The target is a C-type lysozyme inhibitor domain-containing protein from Comamonadaceae, possibly one domain of a longer chain: MKALAAAALALACTAGAVTTAHAALRQVQLVCDAVYMPARTSWNRVVDIGYDDKRVRSVSIDGVPVYTFAIAQTVIMTALDNERIQIDTASQTWTSDFRGQATGQGRCERATP

The starting binder is a nanobody (VHH): QVQLVESGGGLVQAGGSLRLSCAVSGRTFSDLNFGWFRQAPGKEREFVAGITRILGRTYVADSAKGRFTISRDNAKNSVYLQMDSLKPEDTALYYCAASSILLLPPPLLGLFVDYWGQGTQVTVSS

Modelled complex:
Amino acid sequence: MKALAAAALALACTAGAVTTAHAALRQVQLVCDAVYMPARTSWNRVVDIGYDDKRVRSVSIDGVPVYTFAIAQTVIMTALDNERIQIDTASQTWTSDFRGQATGQGRCERATP
Amino acid sequence: QVQLVESGGGLVQAGGSLRLSCAVSGRTFSDLNFGWFRQAPGKEREFVAGITRILGRTYVADSAKGRFTISRDNAKNSVYLQMDSLKPEDTALYYCAASSILLLPPPLLGLFVDYWGQGTQVTVSS
Repeated sequence: MKALAAAALALACTAGAVTTAHAALRQVQLVCDAVYMPARTSWNRVVDIGYDDKRVRSVSIDGVPVYTFAIAQTVIMTALDNERIQIDTASQTWTSDFRGQATGQGRCERATP
Repeated sequence: QVQLVESGGGLVQAGGSLRLSCAVSGRTFSDLNFGWFRQAPGKEREFVAGITRILGRTYVADSAKGRFTISRDNAKNSVYLQMDSLKPEDTALYYCAASSILLLPPPLLGLFVDYWGQGTQVTVSS
């Protein structure tokens, strides 16, 4: 007598998983020598930028991630705590305003690997 | 409730060294930027050195660059100012200061101090 093979035909839904490959992320670090007025004192600002072929993906200032930033052509605009910051990647400049009490200006250079 | 208590001041000969300490209580130490300020008689209080809460980056004013070093020790809830090659011009009352601003360039600390210590006297003799 034949054994009842309960062929549980598992309906294998061959749903092809559409995986979007992540674009290769690249990193660049800028060191911006900001001079703060009116006190005329300098401080190096470290900017870490993650990007791919499409856009800027991440920005960190002095090791702190910035979750809200905007890009206008070559300018990264962000605010962190009490400072509004603009980094122009084409002219390689930093400008910032610390709640109207201090303004920073300086040049940025790409950190050497 | 937050207390900054300086110690380590005193009399020292020119060319000598001192280490100032600032003990911190009443607030989470790692949430603060710190700095040292000094005030000589008849002069305005001036910034000496600062250390950030994020990454512990330091800045030393030009008048003290190369001679003074600021540091922090999270395990001891303390901030230090190592002062080497002391000059009579370094004679002043030295204050510890703190600020809770997340990203604060140390030279701007004086604009945003939340807590001041009472000060410790440093006197450098010729």

Residues are numbered sequentially along each chain, not by an antibody scheme. The target's site combines strand residues, including the aromatic Y36, W43 and F98 and the aliphatic I61 and L80, with loops carrying D62, G63, V64, D81 and N82. The binder's CDR2 meets W43 and the D62 loop, while its CDR3, rich in leucine and proline, lies across the aromatic and aliphatic side chains.

All structures and binding outcomes here are computed predictions, not assay results. Each step mutates the reference, meaning the best binder so far, which is initially the starting design.

Predicted binding after Y59->M/L104->N is far worse than that of the reference. The binder's Y59 rests against target W43, and its L104 against target F98. The variant has no reliable pose, so new contacts cannot be read. Losing a ring at one site or adding polarity at the other could be responsible.

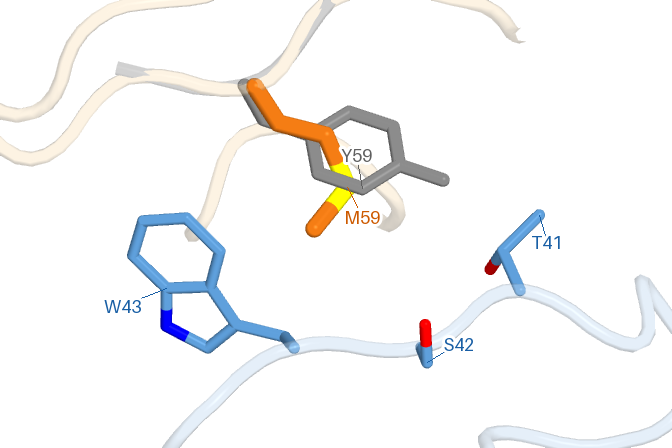
Y59->M laid onto the reference pose near target T41, S42 and W43, with the old side chain gray, the new one orange and target residues blue. These views use one predicted model apiece and draw its polar contacts as dashes; the text counts only contacts that most of the models share.

With L55->F installed, the binder is expected to be about equivalent. Leucine only grazes target D62 and G63, whereas phenylalanine settles against G63. Glycine offers little surface to bury, which may be why the ring adds nothing evident.

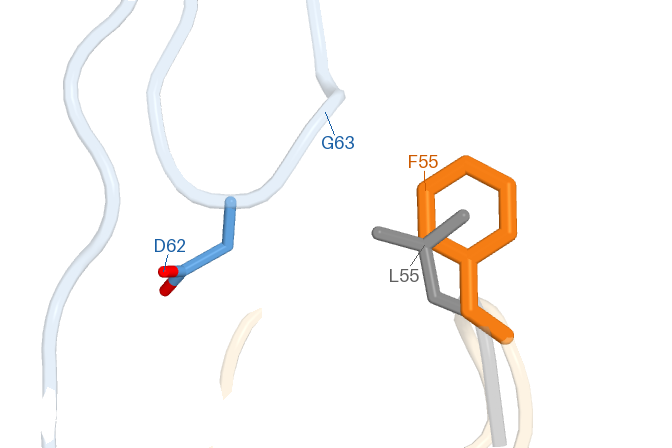
L55->F beside target D62 and G63.

L55->H/T58->S is likely a wash. Histidine, like leucine, just brushes target D62 and G63, and serine, like threonine, just brushes target W43. Both positions seem peripheral enough to accept these replacements.

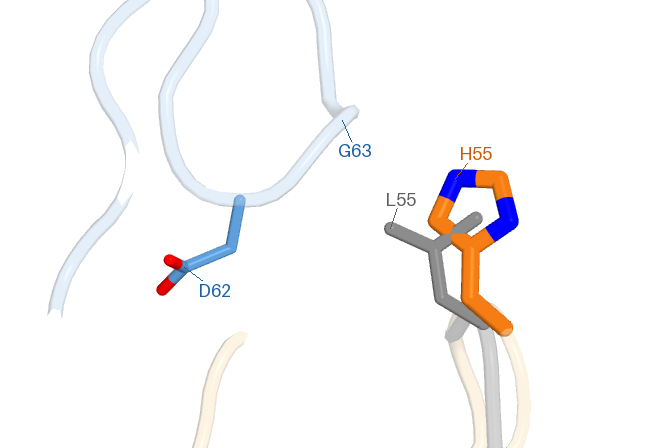
L55->H beside target D62 and G63.

Modelled binding after L55->H/L103->I is worse than that of the reference. H55 remains marginal. I103 keeps target V64 and L80 but trades I61 for D62, while the binder's T52 leaves target W43 and its I101 leaves F98. Since H55 was tolerated before, suspicion falls on isoleucine, whose branch near the backbone may crowd the loop.

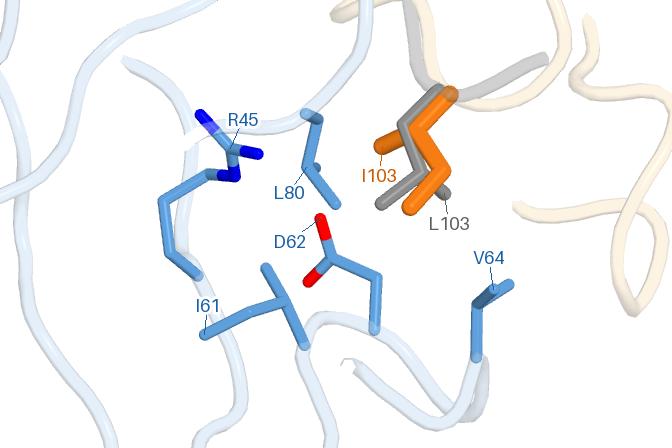
L103->I among target R45, I61, D62, V64 and L80.

With L103->F/L104->P installed, the binder is predicted to be far inferior. These leucines ordinarily contact target I61, V64 and L80, and target F98, respectively. No dependable pose emerges. A bulky ring may not fit at 103, or proline may distort the backbone at 104.

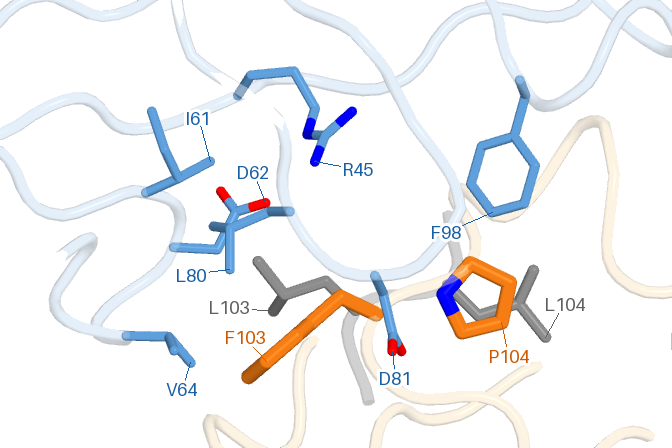
L103->F/L104->P laid onto the reference pose near target R45, I61, D62, V64, L80, D81 and F98.

L55->F/P106->L is likely an improvement, and the pair enters the reference. F55 again lies against target G63, and L106 takes over proline's contact with W43. The backbone of binder L103 gains a hydrogen bond to target D81, although the salt bridge from binder R57 to target D62 and the contact from binder I101 to target F98 disappear. Because F55 alone was neutral, L106 is the probable cause, perhaps by letting CDR3 relax against the surface.

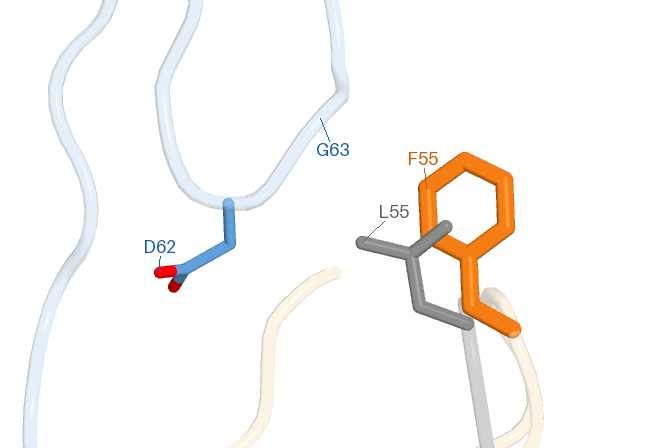
L55->F beside target D62 and G63.

Computed binding after F55->D is far worse than that of the reference. Aspartate gives up the contact with target G63 and finds no stable partner, though binder I101 regains target F98. A plausible explanation is repulsion between the new negative charge and nearby target D62.

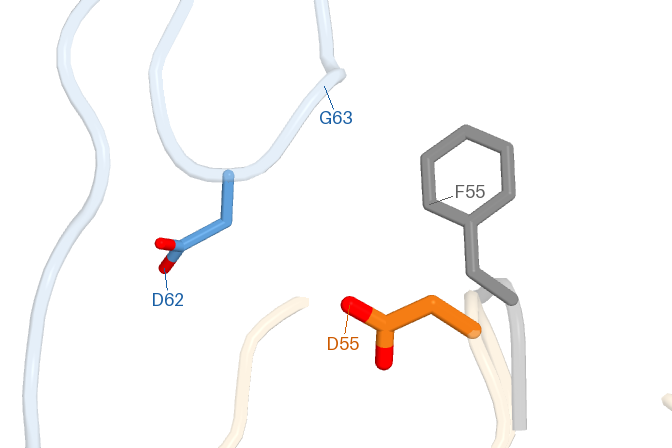
F55->D beside target D62 and G63.

With R57->S/Y59->F installed, the binder is expected to be much inferior. R57 lies along target W43 and hydrogen-bonds to the backbone of N44, while the short serine holds neither. F59 preserves the ring contact with W43. The arginine is thus the more visible loss, but removing tyrosine's hydroxyl may also matter.

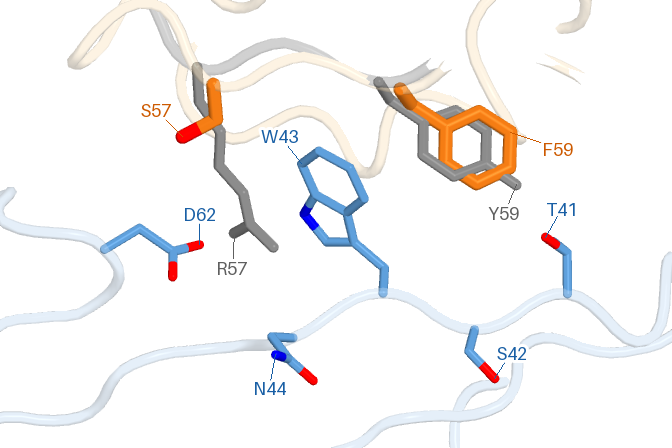
R57->S/Y59->F near target T41, S42, W43, N44 and D62.

L102->W/L111->V is likely a major setback. W102 retains the backbone hydrogen bond to target D81 and adds contact with L80. Position 111 goes from skimming target Q101 and A102 to skimming only Q101. These contacts do not explain so large a decline.

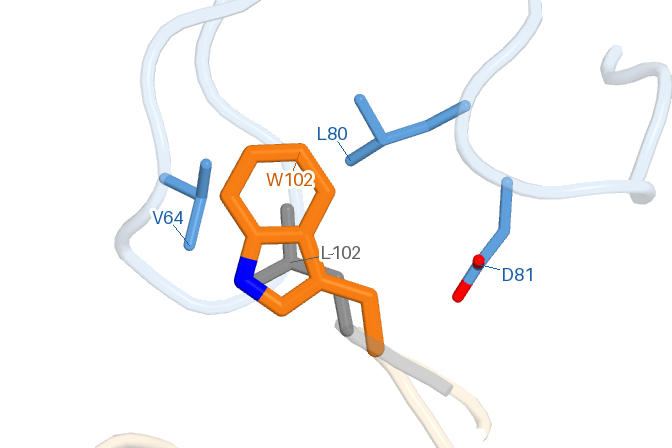
L102->W near target V64, L80 and D81.

Predicted binding after R57->W/L108->Q is much worse than that of the reference. The mutations remove the arginine that engages target W43 and N44, and put a polar amide in place of the leucine nestled among target Y36, F98 and A102. The variant cannot be placed with confidence, and either change could be the reason.

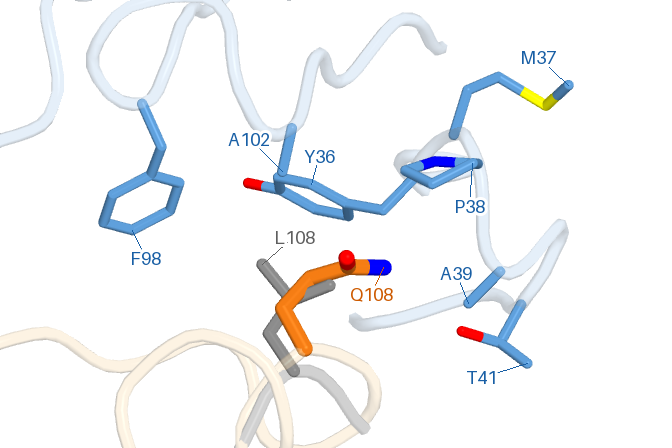
L108->Q near target Y36, M37, P38, A39, T41, F98 and A102.

With L103->A installed, the binder is predicted to be superior, and it becomes the reference. Alanine surrenders leucine's contacts with target I61, V64 and L80, but stays against D62, keeps the backbone hydrogen bond to D81 and adds one to R45. Binder L102 now reaches target V64 and D81, and binder P105 reaches R45, while binder F112 loses target Q101. The smaller side chain apparently lets the loop sit closer, consistent with the poor showing of the isoleucine and phenylalanine variants.

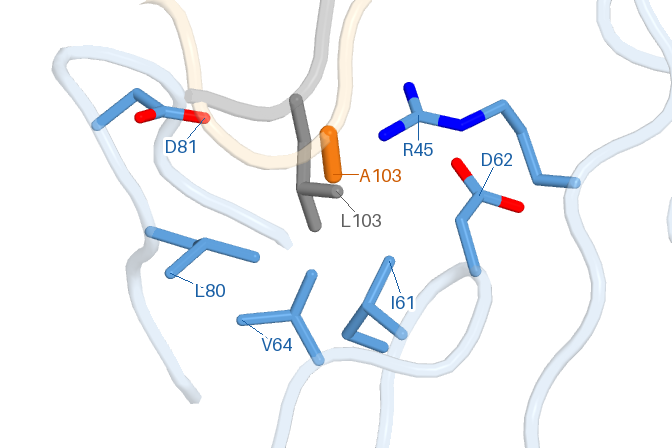
L103->A among target R45, I61, D62, V64, L80 and D81.

F55->G/L102->P is likely a wash. Glycine drops the contact with target G63. Proline still touches target D81 but loses V64, L80 and the backbone hydrogen bond. The binder's I101 contact and A103 hydrogen bond with D81 also vanish, while its F112 recovers target Q101. The contacts leave it unclear why these losses cost so little.

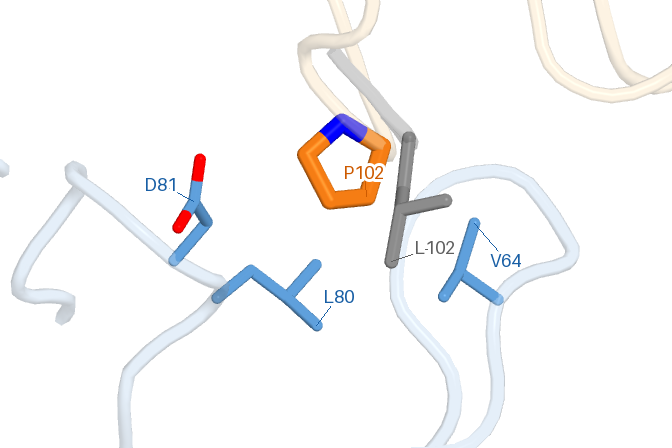
L102->P near target V64, L80 and D81.

Modelled binding after F55->G/I101->Y is better than that of the reference, and both mutations are carried forward. G55 again has no lasting target contact. I101 touches target D81, whereas Y101 spans both D81 and F98. A longer, aromatic side chain plausibly suits this gap, although neither mutation is tested alone.

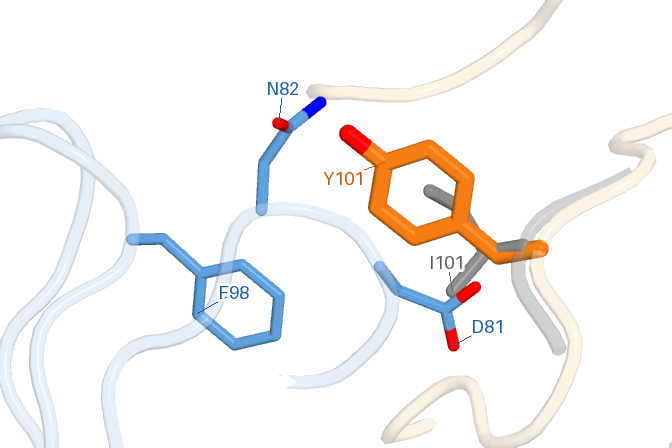
I101->Y near target D81, N82 and F98.

With L108->S installed, the binder is expected to be inferior. Leucine fills the space among target Y36, F98 and A102, while serine only grazes Y36 and A102. Binder P105 also loses target R45, and added contacts from binder Y59 to T41 and F112 to Q101 do not compensate. This single mutation suggests that the patch needs nonpolar bulk.

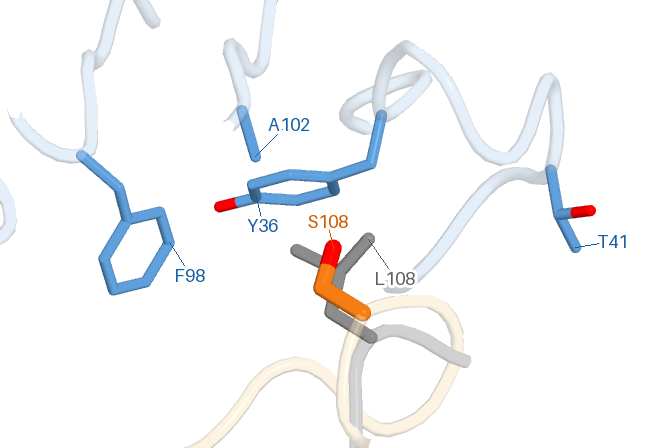
L108->S near target Y36, T41, F98 and A102.

R53->T/Y59->P is likely a setback. R53 makes only glancing contact with target V64, and threonine makes no steady contact. P59 still meets target W43 but loses the hydrogen bond that Y59 makes to T41 in this reference. Binder T52 also slips off W43, while binder F112 gains target Q101. Proline may be disturbing CDR2, though its effect is not separated from that of T53.

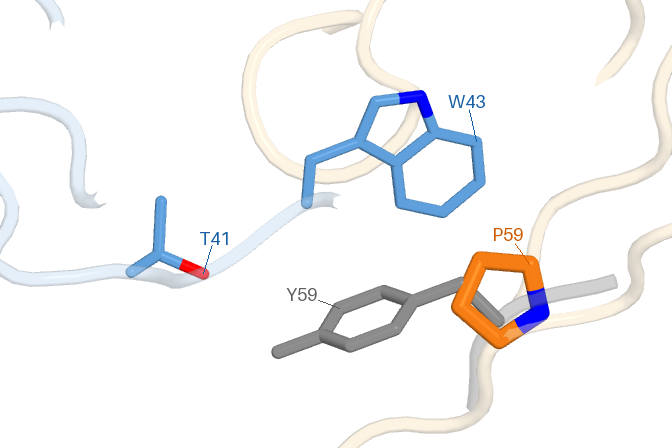
Y59->P near target T41 and W43.

Computed binding after L104->V/P105->Y is far worse than that of the reference. L104 by now has little contact with target W43 and D81, but P105 sits snugly among Y36, W43, R45 and F98. No trustworthy pose results. Tyrosine may be too large for that space, or the loop may depend on proline's rigidity or on leucine at 104.

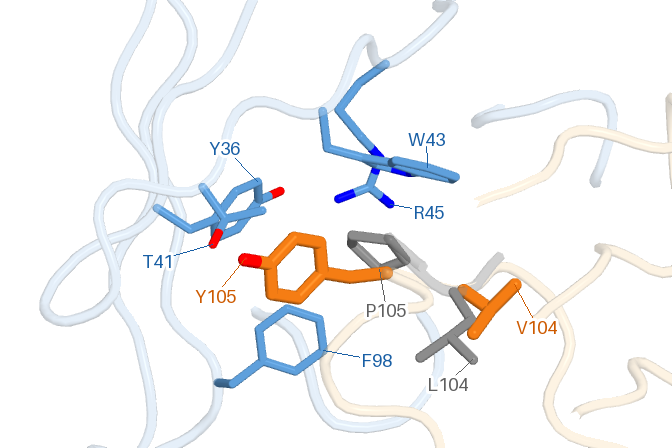
L104->V/P105->Y laid onto the reference pose near target Y36, T41, W43, R45 and F98.

The best design overall carries L55->G/I101->Y/L103->A/P106->L. It has a confidently modelled interface and is predicted to bind far better than the starting design: QVQLVESGGGLVQAGGSLRLSCAVSGRTFSDLNFGWFRQAPGKEREFVAGITRIGGRTYVADSAKGRFTISRDNAKNSVYLQMDSLKPEDTALYYCAASSYLALPLPLLGLFVDYWGQGTQVTVSS

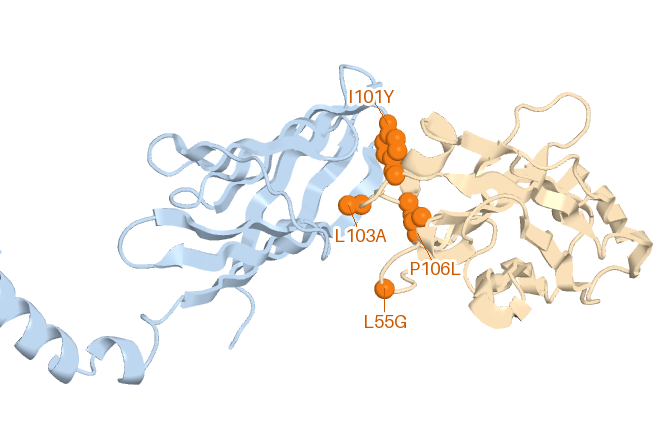
The whole final complex, with the target pale blue, the binder pale orange and side chains that differ from the start shown as orange spheres.

The predictions favor a binder that covers the target's aromatic surface with nonpolar side chains. Target W43 is met by binder T52, R57, Y59, P105, L106 and P107, with leucine apparently preferable to proline at 106. The target's Y36 and F98 are covered by binder P105 and L108, with Y101 and F112 also on F98. Position 108 gives the clearest case for a sizeable hydrophobic residue.

Around this core, the models favor a long R57 reaching the backbone of target N44 and a Y59 that hydrogen-bonds to target T41. They also favor a small residue at binder position 103, whose backbone can then bond to target R45 and D81 while L102 covers V64 and L80.

The predictions argue against a negative charge at binder position 55, which otherwise tolerates varied residues, against bulk at 103 and against a small polar residue at 108. Replacing R57, Y59, L104 or P105 also looks risky, though that evidence comes only from paired mutations.